Q: What is the target, and where is the site?

A: It is acyl-CoA-binding protein homolog 3 from Caenorhabditis elegans. The site is a mostly helical surface mixing hydrophobic and charged side chains. All structures and outcomes here are computed predictions, plausible but unverified by measurement.

Q: The target sequence is: MSLQEKFDAAVEIIQKLPKTGPVATSNDQKLTFYSLFKQASIGDVNTDRPGIFSIIERKKWDSWKELEGVSQDEAKERYIKALNDMFDKIAEELDVAAWLEQIDPVIKTNLALIGK

The starting binder, a nanobody, is: QVQLVETGGGLVQPGGSLRLSCTASGFAFYYHATRWVRQAPGKGLEWLSGISPFEGTTTYADSVKGRFTISRDNAKNTLYLQMNSLQPDDTAVYFCAADQNYWYYSLSDDDDNDYWGQGTQVTVSS

Structure prediction before any mutation:
Amino acid sequence: MSLQEKFDAAVEIIQKLPKTGPVATSNDQKLTFYSLFKQASIGDVNTDRPGIFSIIERKKWDSWKELEGVSQDEAKERYIKALNDMFDKIAEELDVAAWLEQIDPVIKTNLALIGK
Amino acid sequence: QVQLVETGGGLVQPGGSLRLSCTASGFAFYYHATRWVRQAPGKGLEWLSGISPFEGTTTYADSVKGRFTISRDNAKNTLYLQMNSLQPDDTAVYFCAADQNYWYYSLSDDDDNDYWGQGTQVTVSS
Repeated sequence: MSLQEKFDAAVEIIQKLPKTGPVATSNDQKLTFYSLFKQASIGDVNTDRPGIFSIIERKKWDSWKELEGVSQDEAKERYIKALNDMFDKIAEELDVAAWLEQIDPVIKTNLALIGK
Repeated sequence: QVQLVETGGGLVQPGGSLRLSCTASGFAFYYHATRWVRQAPGKGLEWLSGISPFEGTTTYADSVKGRFTISRDNAKNTLYLQMNSLQPDDTAVYFCAADQNYWYYSLSDDDDNDYWGQGTQVTVSS
């Protein structure tokens, strides 16, 4: 599979993860996936920093800004690695096979596509 | 600058057709769920149709199913709405929107604002 195809599969996994349950992403992980997604899909920040009353939007923008200069392909690779690292940690703590049967089946399919 | 710009509205006779376009810039169009919504005079917003990211699964409100067709062209960053068999009660301002909080990784369920266009007027009148 091409890097682009692996990246798209990884983004779909993150998009379809359950919001609650035995495995949930932390706010730091969410920010990591957000910023890498923006850098991978758009490149460097292309908007002004949100105003001071937009606390969440400023955090999101700042994390994206920190990736300025990282190529889109490198950001795709980092996104996939961050996802793989997350699933490696999940596998240390629960029966991933049983868990995958309880959630959107596309997640299992896409993990196989990225070689997980 | 995130932008969604609708075009293709206008005056049409009952039974006629129009094709609306919505061109996106400033964000990665392919990864967002996108949709058409309309607002008739004096009415609230009515969701009409959506298309999911990735596989492009389409959904329709019962009021337009069979008459309206949503589609997208990712190379042009453009969402379309083909509207056939238009009737006077289809008269409205038509908006396109993209779901900013489509990501499970959003920091808050309710603080991500969707992207919205400014709308295009469709008038169906004899």

How do they meet?

A: With each chain numbered sequentially, not by an antibody scheme, the binder's CDR1 loop places Tyr31 against target Phe7, Val11 and Phe37, with hydrogen bonds to Gln4 and Asp8. In CDR2, Phe54 rests on target Val11, Glu12 and Gln15. CDR3 makes contact through Trp103, Tyr104, Tyr105, Leu107, Asp111 and Asp112. Each round compares one binder replacement with the parent, the best design so far.

Q: What is the expected outcome of aspartate 112 to glutamate?

A: Probably unchanged binding, so the parent stays. Aspartate forms a salt bridge with target Lys60 but sits near the like-charged Glu57. The longer glutamate pairs with target Lys19 instead, apparently an even trade.

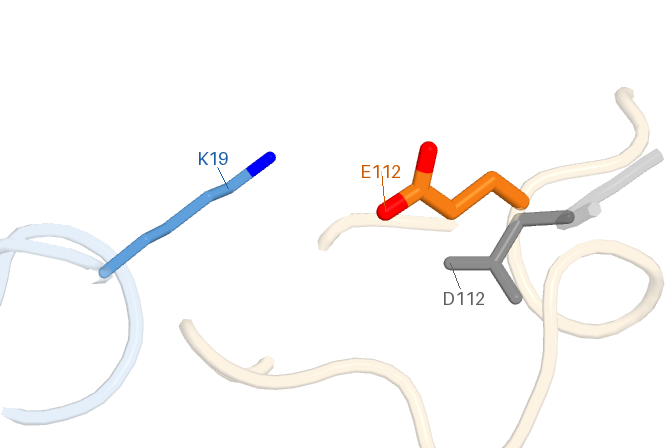
Aspartate 112 to glutamate near target Lys19, with the old side chain gray, the new one orange and target residues blue. Each close-up shows one of several predicted models, with close polar atoms joined by dashes; the text counts only contacts that most of the models share.

Q: True or false: tyrosine 105 to leucine would outperform the parent.

A: False; they are predicted to tie. Tyrosine lies against target Tyr34, whereas leucine meets Asn27, Lys30 and Ile56 in a shifted pose. Binder Trp103 picks up target Phe33 and Tyr79, which may compensate.

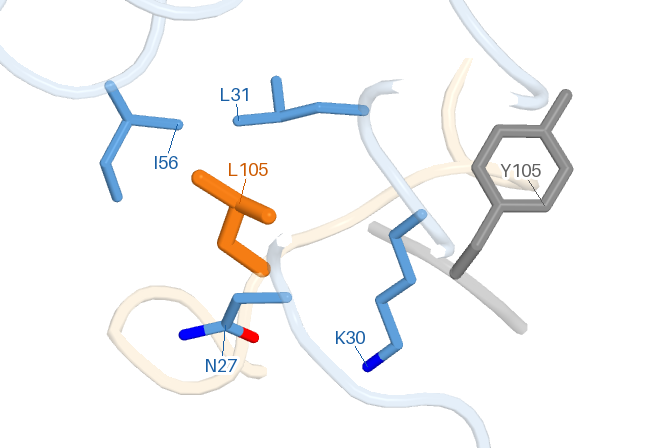
Tyrosine 105 to leucine, with target Asn27, Lys30, Leu31 and Ile56.

Q: Does aspartate 109 to proline help, hurt or prove neutral?

A: Neutral, by prediction. Neither residue holds a steady contact with the target from this CDR3 position, which may be why losing a charge and stiffening the backbone matter little.

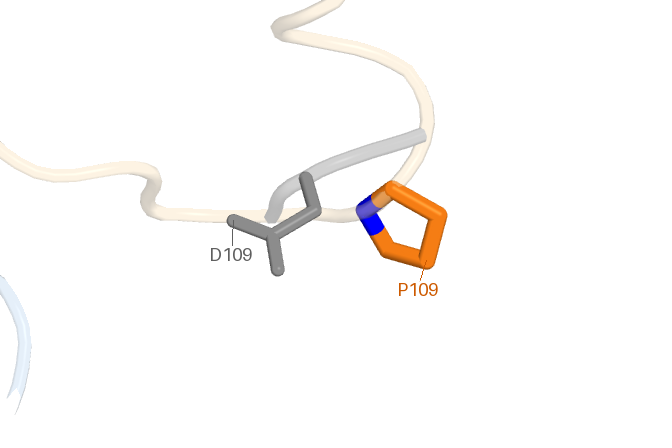
Aspartate 109 to proline, with no target residue near enough to draw.

Q: Would tyrosine 104 to valine be preferred over the parent?

A: No, the parent is expected to bind better. Tyrosine contacts target Gln15, while valine lies among Ile14, Thr25, Lys30 and Phe33. The contacts alone do not explain the decline, though valine may be too small there.

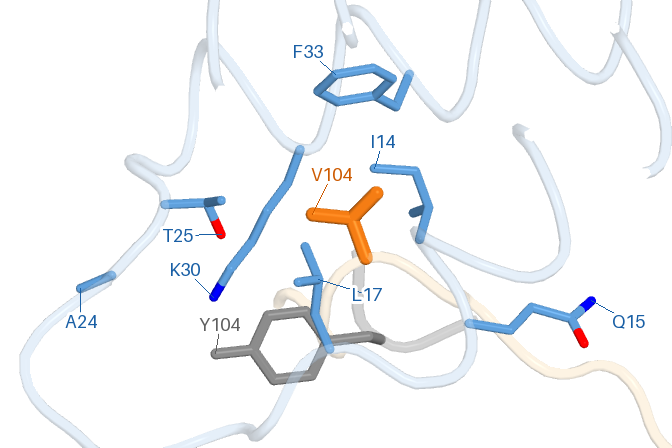
Tyrosine 104 to valine, with target Ile14, Gln15, Thr25, Lys30 and Phe33.

Q: Is alanine 28 to valine a gain-of-affinity replacement?

A: Yes, predicted affinity improves, and this becomes the parent. In CDR1, alanine grazes target Phe37 and Ser41, and valine lightly brushes Ser41 and Ile42. The backbone of binder Gly26 gains a hydrogen bond to target Lys38, so the added bulk may help seat the loop.

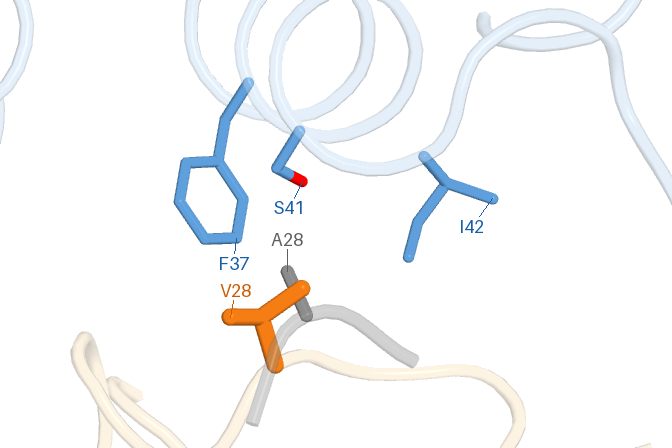
Alanine 28 to valine beside target Phe37, Ser41 and Ile42.

Q: Would phenylalanine 54 to isoleucine be worth keeping?

A: No, modelled binding declines. The ring spans target Val11, Glu12 and Gln15, whereas isoleucine rests only on Asp8. A flat aromatic face plausibly covers this helix better than a branched chain.

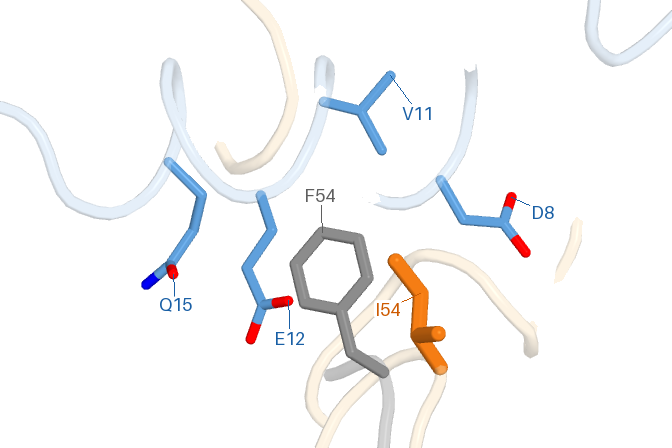
Phenylalanine 54 to isoleucine, with target Asp8, Val11, Glu12 and Gln15.

Q: What is expected from tryptophan 103 to leucine?

A: Probably unchanged binding, so tryptophan stays. In the current parent it lies along target Leu17, Pro18 and Lys19 and hydrogen-bonds to the Gln15 backbone. Leucine instead finds target Val11 and Phe37, hydrophobic partners that may offset the loss.

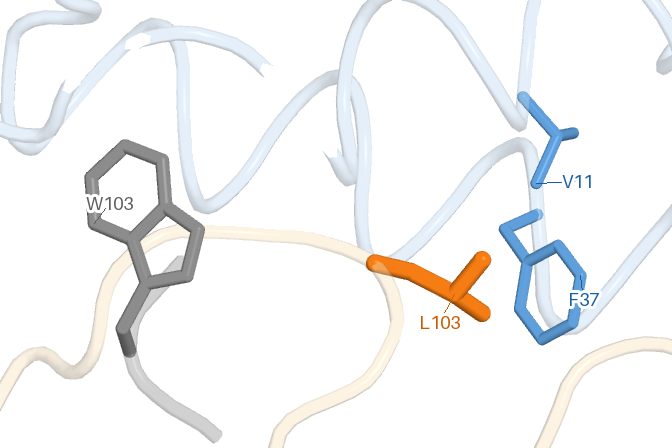
Tryptophan 103 to leucine near target Val11 and Phe37.

Q: True or false: tyrosine 105 to methionine would beat the parent.

A: False; the prediction is a tie. Contact with target Tyr34 gives way to contact with Ile14, Lys30 and Phe33. Together with leucine, flexible methionine suggests that this position accepts various sizeable hydrophobic side chains.

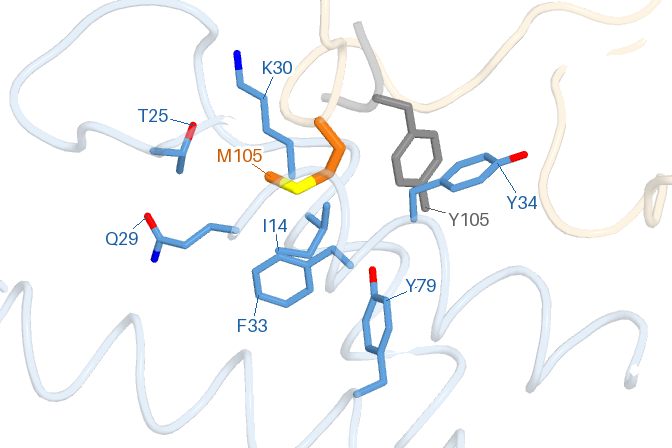
Tyrosine 105 to methionine, with target Ile14, Lys30, Phe33 and Tyr34.

Q: How does glutamine 100 to asparagine rate?

A: It helps predicted binding and is carried forward. Glutamine only skims target Lys60, and the shorter asparagine has no lasting contact. Further along CDR3, Trp103 gains target Lys30, and binder Tyr105 gains hydrogen bonds to target Tyr79 and, through its own backbone, Lys60. The benefit seems indirect, perhaps through loop shape.

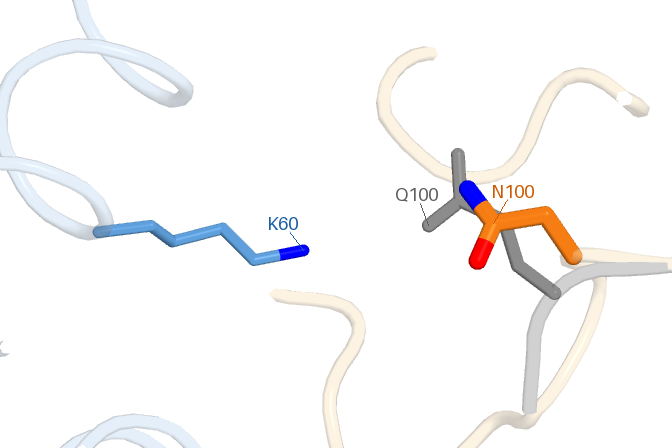
Glutamine 100 to asparagine near target Lys60.

Q: Would proline 53 to alanine be preferred for engaging the target?

A: No, the parent is predicted to bind better. This CDR2 proline has no steady target contact, and alanine scarcely reaches target Gln15. However, binder Trp103 loses its hold on target Leu17 and Pro18. Proline's rigid backbone may support the arrangement of the loops.

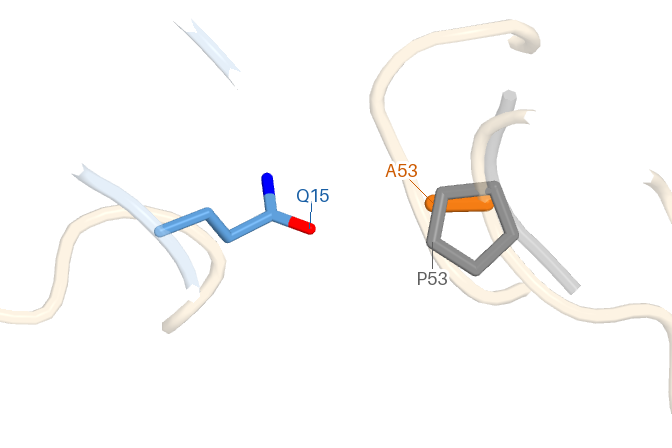
Proline 53 to alanine near target Gln15.

Q: Does tyrosine 102 to phenylalanine gain affinity?

A: Yes, computed affinity improves, making this the new parent. Both CDR3 rings lie against target Gln15, so the local contact does not explain why removing the hydroxyl helps. Elsewhere, target Asp8 gains a hydrogen bond from binder Tyr30 and packs against binder Phe54 in place of Tyr31.

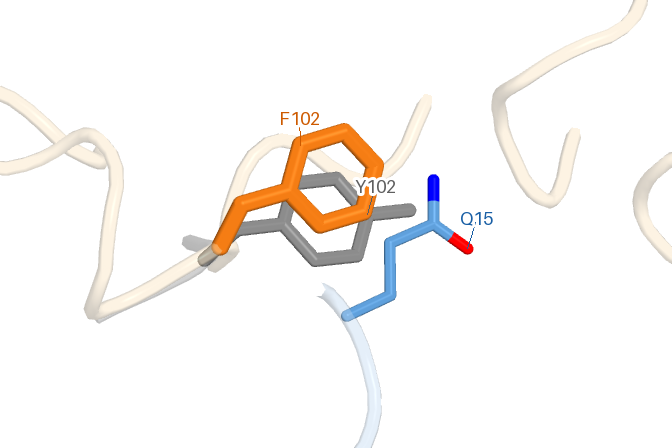
Tyrosine 102 to phenylalanine beside target Gln15.

Q: Would tyrosine 104 to isoleucine be worth adopting?

A: Not especially; predicted binding barely changes. Tyrosine now nestles among target Ile14, Val23, Ala24, Gln29, Lys30, Phe33 and Met86, and hydrogen-bonds to the Ala24 backbone. Isoleucine keeps only Ile14 and Phe33, suggesting that enough hydrophobic bulk against them can suffice.

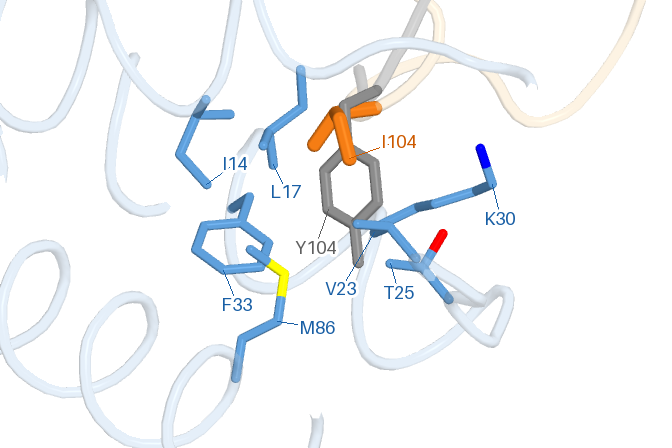
Tyrosine 104 to isoleucine, with target Ile14, Val23, Phe33 and Met86.

Q: What is the expected outcome of tyrosine 104 to proline?

A: Probably greatly diminished binding. Proline touches target Ile14, Thr25 and Lys30 but loses Phe33, Met86 and the bond to Ala24, among other contacts. It is small, like valine, and its constrained backbone may also distort CDR3.

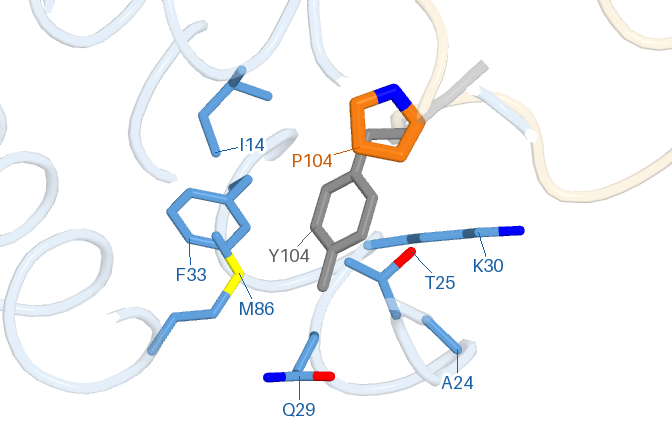
Tyrosine 104 to proline, with target Ile14, Ala24, Thr25, Lys30 and Phe33.

Q: True or false: phenylalanine 54 to leucine would outperform the parent.

A: False; it is expected to underperform. Leucine retains target Asp8 and Glu12 but loses Val11. Isoleucine misses that valine too, which supports the idea that the ring's reach matters.

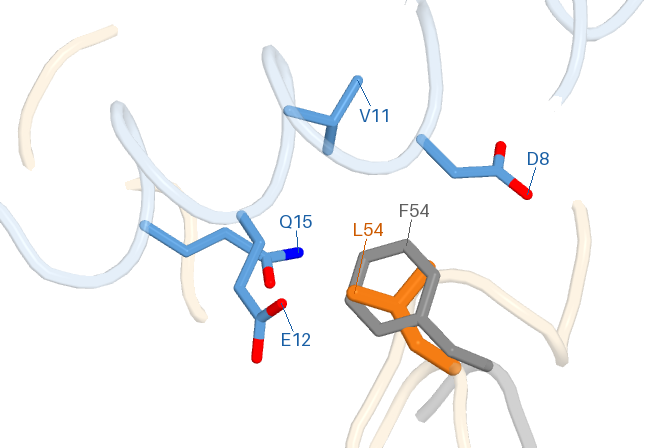
Phenylalanine 54 to leucine, with target Asp8, Val11, Glu12 and Gln15.

Q: Is tyrosine 30 to lysine helpful, harmful or neutral?

A: Very harmful, by prediction. This CDR1 tyrosine both leans on target Asp8 and hydrogen-bonds to it. Lysine makes a salt bridge there, but binder Gly26 loses its bond to target Lys38. A flexible charge pair seems a poor substitute for the ring's fit.

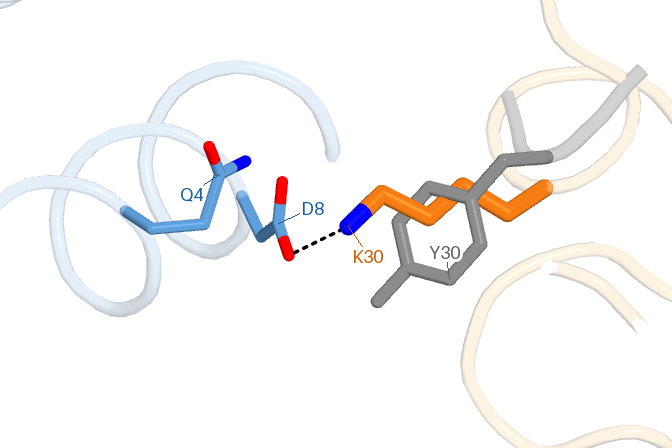
Tyrosine 30 to lysine beside target Gln4 and Asp8.

Q: Would serine 106 to aspartate be preferred over the parent?

A: No, the parent is predicted to bind far better. Serine's backbone hydrogen-bonds to target Lys30, which aspartate merely grazes despite its opposite charge. Binder Tyr30 and Tyr31 also lose bonds to target Asp8 and Gln4, respectively. This part of CDR3 may not accommodate extra size or charge.

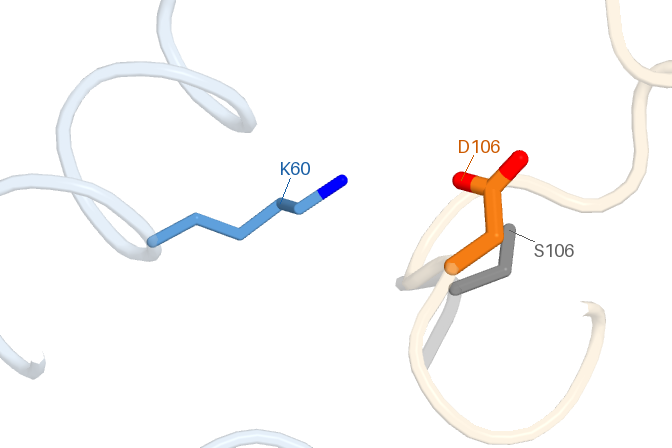
Serine 106 to aspartate, with target Lys60.

Q: Is aspartate 111 to tryptophan a gain-of-affinity replacement?

A: No, it sharply reduces predicted affinity. Aspartate sits against target Ile56 and forms a salt bridge with Lys60. Tryptophan gives up both to rest on target Lys19, and its bulk apparently cannot replace the matched charge.

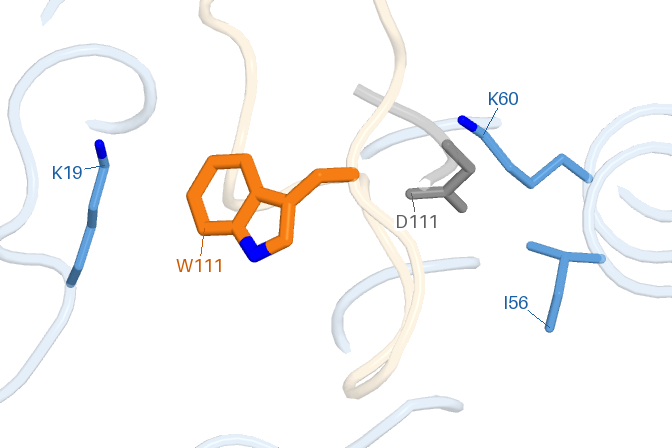
Aspartate 111 to tryptophan, with target Lys19, Ile56 and Lys60.

Q: Would tryptophan 103 to glutamate be worth keeping?

A: No, modelled binding falls steeply. Tryptophan covers target Leu17, Pro18, Lys19, Thr25 and Lys30 and bonds to the Leu17 backbone. In a shifted pose, glutamate pairs with target Lys38 and lies against Tyr34 and Phe37. Since leucine is tolerated in an earlier parent, the likely cost is trading a hydrophobic group for a charge.

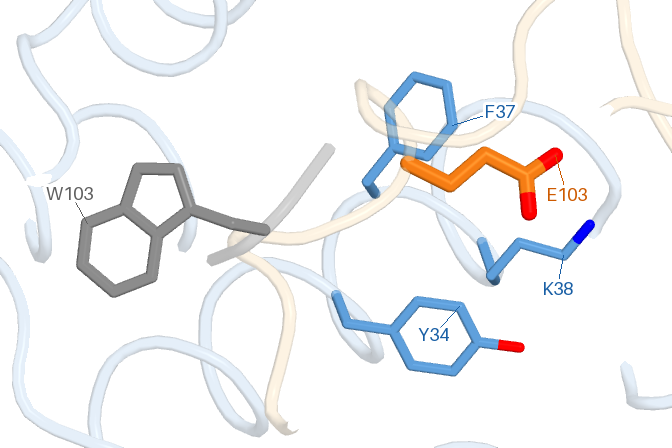
Tryptophan 103 to glutamate, with target Tyr34, Phe37 and Lys38.

Q: Which design ranks best overall?

A: The one combining alanine 28 to valine, glutamine 100 to asparagine and tyrosine 102 to phenylalanine. It is predicted to bind far better than the start, with a confidently modelled interface.

Its sequence is: QVQLVETGGGLVQPGGSLRLSCTASGFVFYYHATRWVRQAPGKGLEWLSGISPFEGTTTYADSVKGRFTISRDNAKNTLYLQMNSLQPDDTAVYFCAADNNFWYYSLSDDDDNDYWGQGTQVTVSS

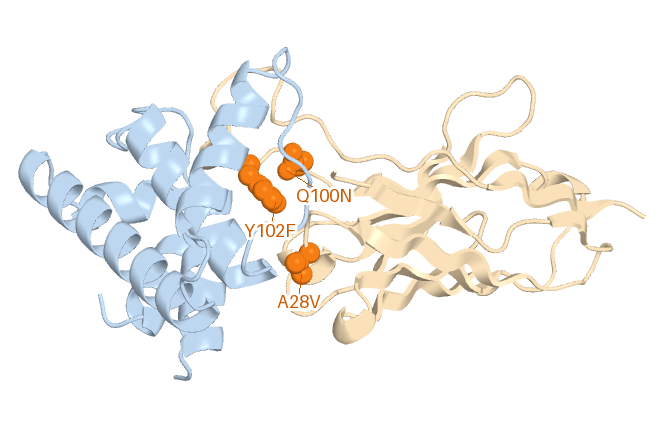
The whole final complex, with the target pale blue, the binder pale orange and side chains that differ from the start as orange spheres.

Q: What does this target want from a binder?

A: The predictions favor a hydrophobic stretch in CDR3. Binder Trp103 covers the target loop from Leu17 to Lys19, binder Tyr104 and Tyr105 share target Ile14 and Phe33, and binder Leu107 meets target Leu31 and Ile56. Sizeable aliphatic residues can match the aromatics at 103, 104 and 105, taken singly. Nearby, the binder does best with serine at 106 and with aspartate at 111 facing target Lys60.

Along the target helix bearing Asp8 and Val11, binder Tyr30, Tyr31 and Phe54 carry the interface, with rings preferred at 30 and 54. The predicted gains come from modest changes at binder positions with little direct contact: valine at 28, asparagine at 100 and phenylalanine at 102.

The predictions advise against valine or proline at binder position 104, isoleucine or leucine at 54, and giving up Pro53 or Asp111. They also disfavor the charges tried at 30, 103 and 106, even where a new salt bridge forms.